Scientist: The target is the serine-protein kinase RsbW from Aneurinibacillus.

Target sequence: MRELQLVCIKKQELPFIREQISTFIRETVPDDSVLLEIAVNEAINNAMRYGNRGEPRSVTIRLHSTGKRLVVRVRDDGEGFKGNERLQKLSYAYYSTHEELYKESGRGLYIMKTVTDYIKYNEKGNEVMLVKYTDSCRKSSSVIDCSLVALGDNS

Starting minibinder: MSLIERIIEAIEFTIIILRAIRRDHEDGIISTKEFRRRAKLALDRLKKQIEDLIEEEERERRRRRRRR

Folding the sequences together gives this model.
Amino acid sequence: MRELQLVCIKKQELPFIREQISTFIRETVPDDSVLLEIAVNEAINNAMRYGNRGEPRSVTIRLHSTGKRLVVRVRDDGEGFKGNERLQKLSYAYYSTHEELYKESGRGLYIMKTVTDYIKYNEKGNEVMLVKYTDSCRKSSSVIDCSLVALGDNS
Amino acid sequence: MSLIERIIEAIEFTIIILRAIRRDHEDGIISTKEFRRRAKLALDRLKKQIEDLIEEEERERRRRRRRR
Repeated sequence: MRELQLVCIKKQELPFIREQISTFIRETVPDDSVLLEIAVNEAINNAMRYGNRGEPRSVTIRLHSTGKRLVVRVRDDGEGFKGNERLQKLSYAYYSTHEELYKESGRGLYIMKTVTDYIKYNEKGNEVMLVKYTDSCRKSSSVIDCSLVALGDNS
Repeated sequence: MSLIERIIEAIEFTIIILRAIRRDHEDGIISTKEFRRRAKLALDRLKKQIEDLIEEEERERRRRRRRR
């Protein structure tokens, strides 16, 4: 079991923090590490952008690996937003049209949802949880998401 | 969903990933070397996805004929 917790208070710390996260992901989820690194970076970008008009006072990143799965939590100290509602709308928008996918505001959430096996925001909406299984349950499945595996979609 | 629709969906997602990689490079988050590496991996993944989709369809055709 491996765990890593990082707290970013200053923007200048991000390059070092991202390198530590990248190393952890490569060591625990080697098959899909690049896509997962991109997804986690989108979560960090959201925390930095939306936490307090784009400049939150702190962002906490927790990574926890059991060997079978990686759990990543990214929390900011902002007011939050309706993240689960937004994620639900993305699934609906994909069904209806692809226009939301090309908007900058929806791209990061779509990447996170598509790359991971499970995604959920806390009730306040200032912490996202990303889950990725290492057993490659989705090795060949492409861009089709695992929303049925993401249990709390209809909260 | 048809084979061609699944292929189009895979291409569209790959474009979204490439745009995220480009933004990270433009923002100085990743180096030019890392940008090239990630772009190549995204394209290699897309190629594999398409090959798997085609192979899956061919395997299903052979399985149906063999059961006959």

All structures and outcomes here come from a computational model and, however plausible, remain untested by experiment.

What does R19L, in the binder's first helix, do?

Colleague: It gives a better predicted binder and becomes the working design. Arg19 rested against the target's Tyr102; leucine keeps that contact and adds Arg107. Removing a positive charge near that arginine probably helps.

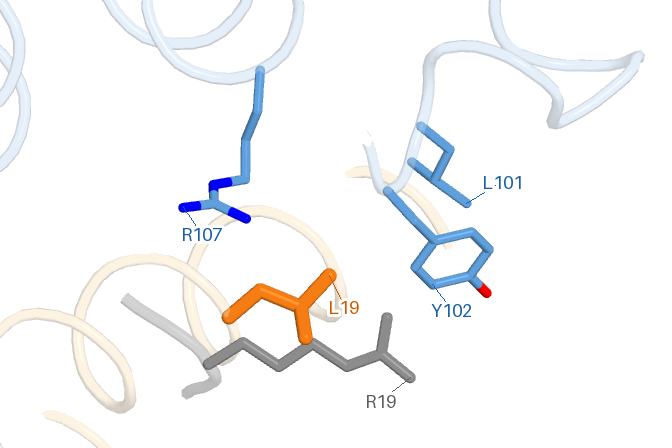
R19L near target Leu101, Tyr102 and Arg107, with old side chains gray, new ones orange and target residues blue. Here and below, any dashes link polar atoms that lie close in one sampled model; the discussion ignores those that don't recur across predictions.

Scientist: And E9P with A20E, in the same helix?

Colleague: That pair is predicted to be harmful, so we drop it. Position 9 loses the target's Tyr92, and proline may disturb the helix. Glu20 replaces a barely engaged alanine and forms a salt bridge with target Arg107, but sits by the like-charged Glu42. The binder also shifts. Either change could be responsible.

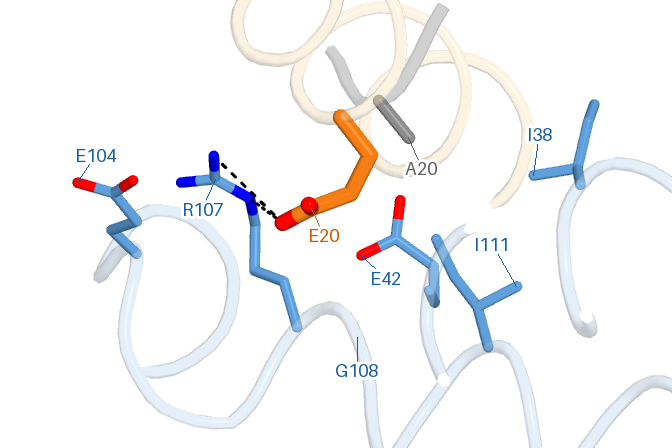
A20E among target Ile38, Glu42, Arg107 and Ile111.

Scientist: What about F13L with I17N?

Colleague: This is a far poorer predicted binder, with no reliable placement on the target, and is discarded. Phe13 lay against target Tyr110, Ile111 and Thr114, and Ile17 against Leu35, Ile38 and Ile111. A smaller side chain and a polar one probably leave this hydrophobic patch poorly covered.

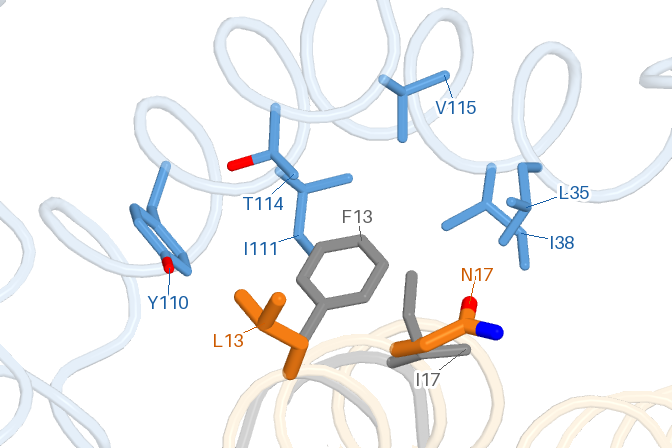
F13L and I17N overlaid on the working design's pose, near target Leu35, Ile38, Tyr110 and Ile111.

Scientist: Suppose we make I8M and F13M?

Colleague: Predicted binding is poorer, so neither stays. Position 8 hardly reached the target anyway. Met13 meets the same residues as phenylalanine, but the binder's Ile17 loses target Ile38 and Ile111. A rigid ring may support this patch better than a flexible chain.

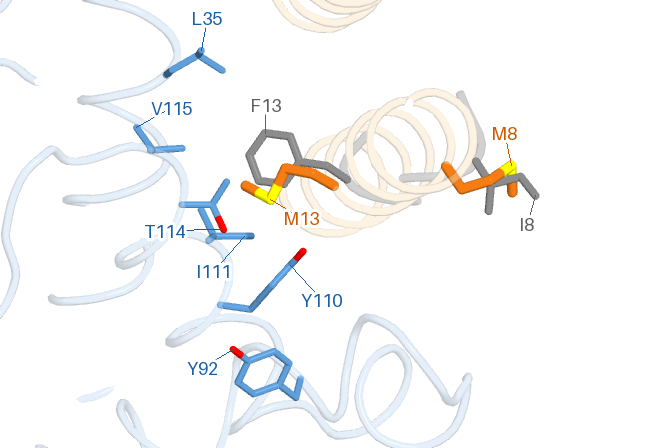
F13M and I8M, with target Tyr92, Tyr110, Ile111 and Thr114.

Scientist: How do E5K and, in the second helix, L41Y fare?

Colleague: Together they are predicted to be helpful, and both join the working design. Position 5 makes no lasting contact before or after. Leu41 touched the target's Val34, while the larger tyrosine also covers Leu35.

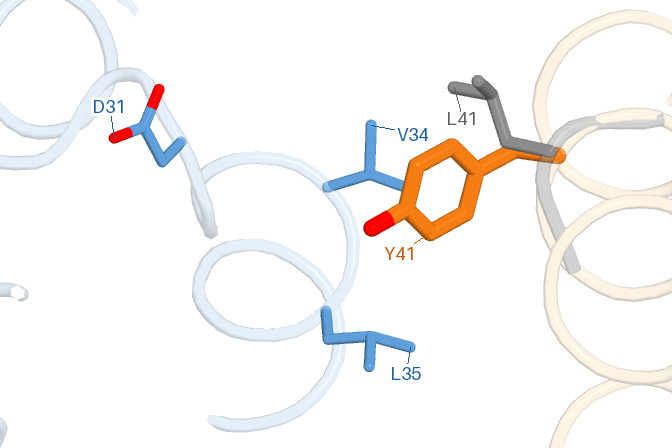
L41Y beside target Asp31, Val34 and Leu35.

Scientist: What happens with the reversal Y41L alone?

Colleague: It makes a poorer predicted binder, so tyrosine stays. Leucine holds target Val34 but lets go of Leu35. Since Lys5 is unchanged, this isolates a benefit from Tyr41, probably its longer reach.

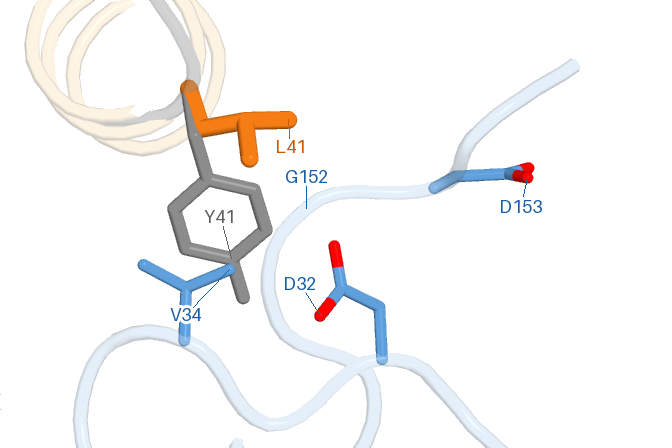
Y41L near target Asp32 and Val34, with the previous binder overlaid on the mutant's pose.

Scientist: And K5S with I17R?

Colleague: They are predicted to be very harmful, and we keep neither. The model cannot place this mutant with confidence. Lys5 had no stable contact, so suspicion falls on Arg17, which would push a charge into the hydrophobic surface around target Ile38 and Ile111.

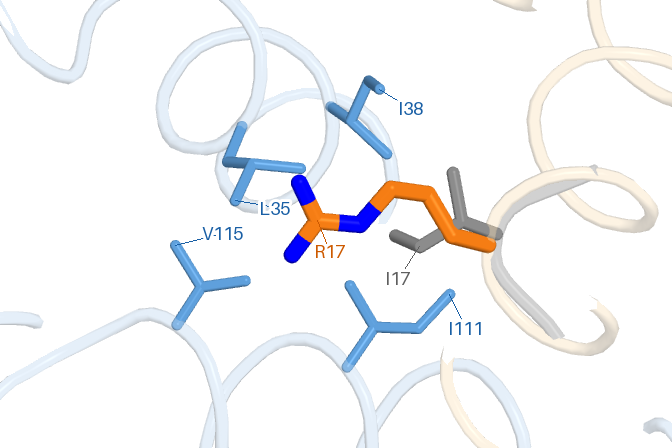
I17R overlaid on the working design's pose, facing target Leu35, Ile38, Ile111 and Val115.

Scientist: What of I29L, in the loop, with R38Y in the second helix?

Colleague: The result is a better predicted binder, our new working design. Ile29 leaned on target Arg18; Leu29 hydrogen-bonds to it through the backbone and nestles against Lys11, Asn45 and Arg49. Tyr38 keeps the arginine's contacts with target Val34 and Ile38, and trades a salt bridge to Glu37 for hydrogen bonds to Glu37 and Asn41. Its ring and hydroxyl seem suited to this mixed surface, though the two changes cannot be credited separately.

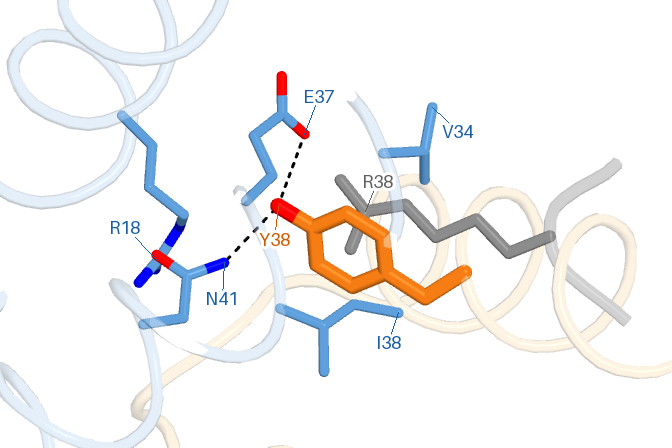
R38Y among target Arg18, Val34, Glu37, Ile38 and Asn41.

Scientist: How about E9A and I21L in the first helix?

Colleague: This pair is predicted to be helpful and is carried forward. Ala9 gives up the packing and backbone hydrogen bond with target Tyr92, and Leu21 loses isoleucine's faint contact with Ile38 and Glu42. The contacts don't explain the gain, although both new residues generally favor helices.

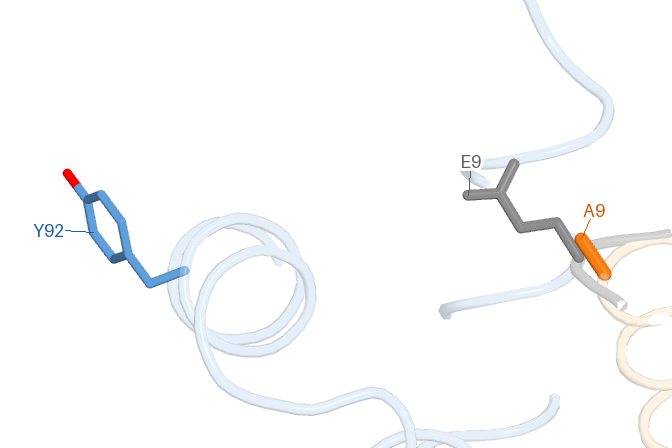
E9A near target Tyr92.

Scientist: What do I8K and A20S do?

Colleague: They are predicted to be harmless but bring no gain, so the working design stands. Lys8 just grazes target Tyr92, where isoleucine had no lasting contact. Ser20 exchanges alanine's light contacts for a hydrogen bond to target Glu42, which may only repay the cost of shedding water.

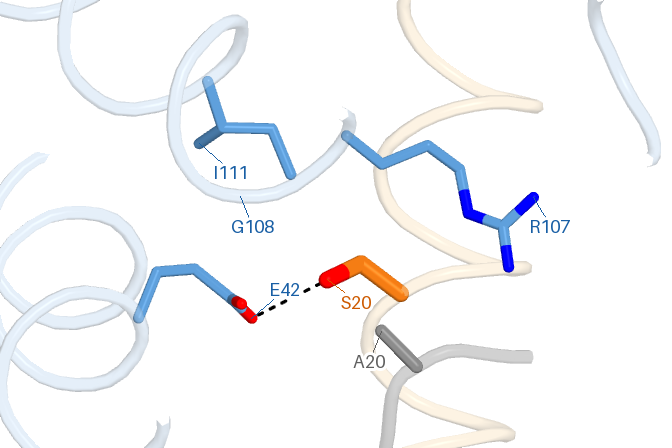
A20S near target Glu42, Arg107 and Ile111.

Scientist: And K5E with R23Q?

Colleague: Predicted binding is about the same, and we leave them out. Position 5 still has no steady partner. In the first helix, Arg23 lay against the target's like-charged Arg49, which glutamine merely brushes. The binder also shifts position.

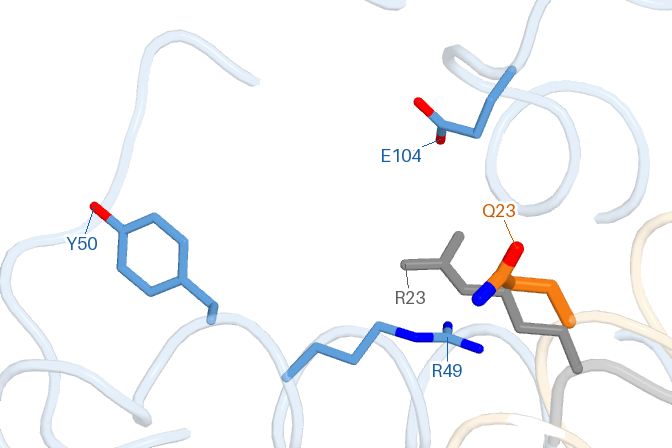
R23Q near target Arg49, Tyr50 and Glu104.

Scientist: What if Y41L comes with R45F, a turn along the helix?

Colleague: The combination is predicted to be neutral and isn't adopted. Tyr41 and Arg45 had a hydrogen bond and a salt bridge, respectively, with target Asp32. Both go, as do the binder's Tyr38 hydrogen bonds. But Phe45 covers target Val34, Leu35 and Val143, perhaps making up for the smaller Leu41.

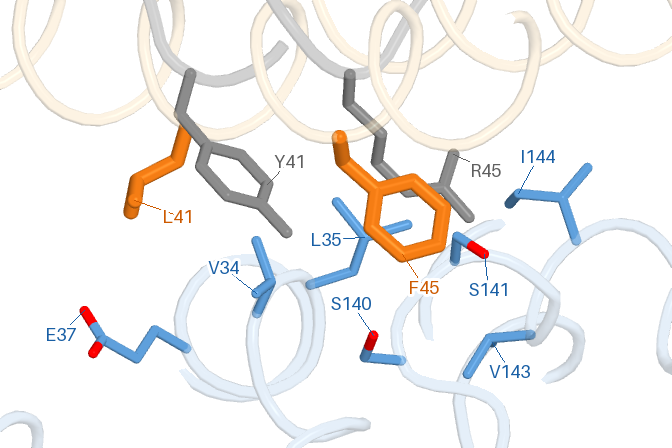
R45F and Y41L beside target Val34, Leu35 and Val143.

Scientist: What does R23Q do by itself?

Colleague: It is predicted to be harmless, without improving on the working design. Glutamine removes the charge conflict with target Arg49 but also most of the packing, and these effects may cancel.

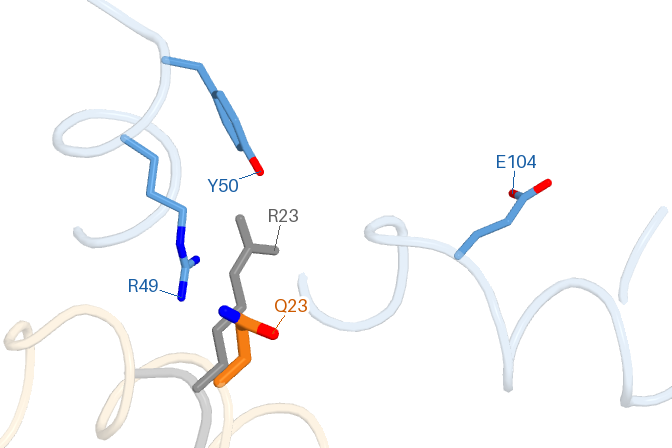
R23Q alone, with target Arg49, Tyr50 and Glu104.

Scientist: And R23Q together with D27E?

Colleague: Again the prediction hardly moves, so neither is kept. Gln23 only skims the target. Glu27 preserves aspartate's salt bridge to target Arg49 and backbone hydrogen bond to Lys11, adding some packing against Arg49. Either acid seems to serve.

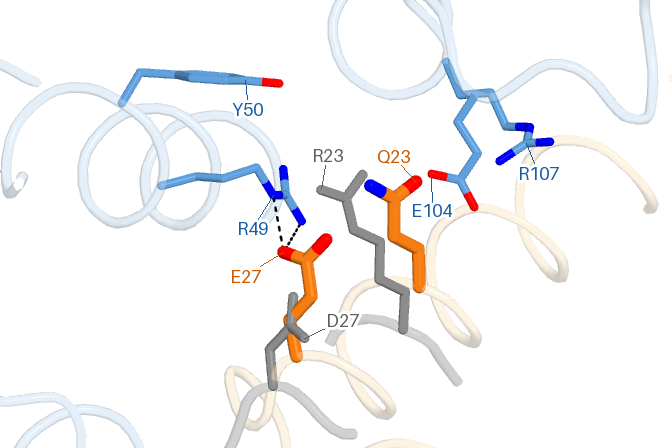
R23Q and D27E near target Arg49, Glu104 and Arg107.

Scientist: How does A20S fare with Y41L?

Colleague: That mutant is a poorer predicted binder and is set aside. Ser20 hydrogen-bonds to target Glu42 and touches Arg107, but Leu41 loses Asp32 and Leu35, while the binder's Tyr38 loses Val34, Glu37 and Asn41. Given the earlier mutants, leucine is the likelier cause.

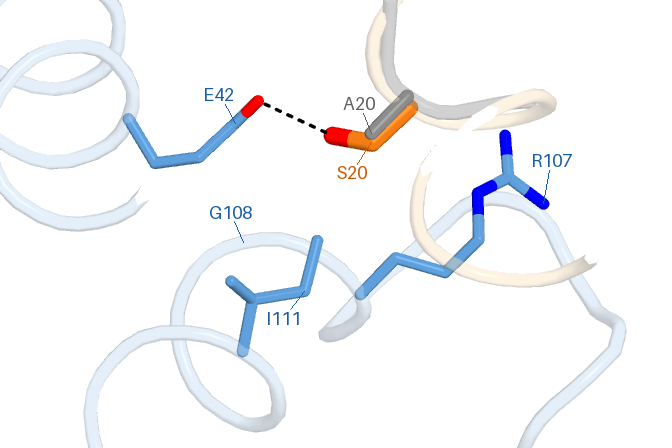
A20S with target Glu42, Arg107, Gly108 and Ile111.

Scientist: What about I16W with L19Y, in the first helix?

Colleague: The predicted binder is much poorer, so both are rejected. Trp16 retains isoleucine's contacts with target Leu101, Arg107, Tyr110 and Ile111 and adds Tyr102, while Tyr19 touches Arg107 as leucine did. The contacts don't account for the drop; the large rings may fit awkwardly.

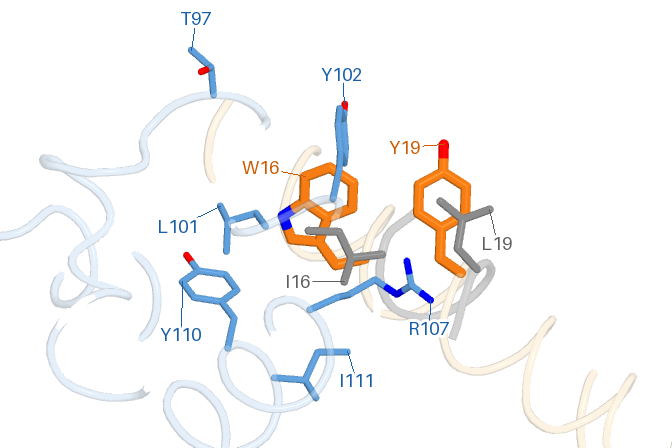
I16W and L19Y near target Leu101, Tyr102, Arg107 and Tyr110.

Scientist: Which design is best overall?

Colleague: The working design, carrying E5K, E9A, R19L, I21L, I29L, R38Y and L41Y. It is a far better predicted binder than the start, with a confidently modelled interface.

Its sequence: MSLIKRIIAAIEFTIIILLALRRDHEDGLISTKEFRRYAKYALDRLKKQIEDLIEEEERERRRRRRRR

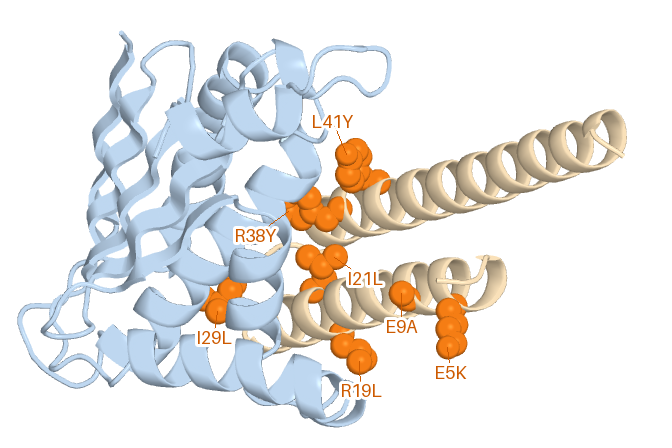
The final complex, with the target pale blue, the binder pale orange and side chains that differ from the start as orange spheres.

Scientist: So what does this target want from a binder?

Colleague: The predictions favor a hydrophobic first-helix face, with Phe13, Ile16 and Ile17 covering the target around Ile38, Tyr110 and Ile111, and leucine rather than arginine at 19, beside target Arg107. Further along, the binder's Asp24 and an acid at 27 pair with target Arg49, with Leu29 packed nearby. On the second helix, they favor tyrosines at 38 and 41, whose rings cover target Val34, Leu35 and Ile38 while hydrogen-bonding to Glu37, Asn41 and Asp32. Binder positions 5 and 23 look tolerant, and alanine or serine serves at 20.

They argue against leucine at 41 unless something like Phe45 compensates. From paired changes only, they also discourage polar or charged residues at 17, replacing the ring at 13, combining Pro9 with Glu20, and large aromatics at both 16 and 19.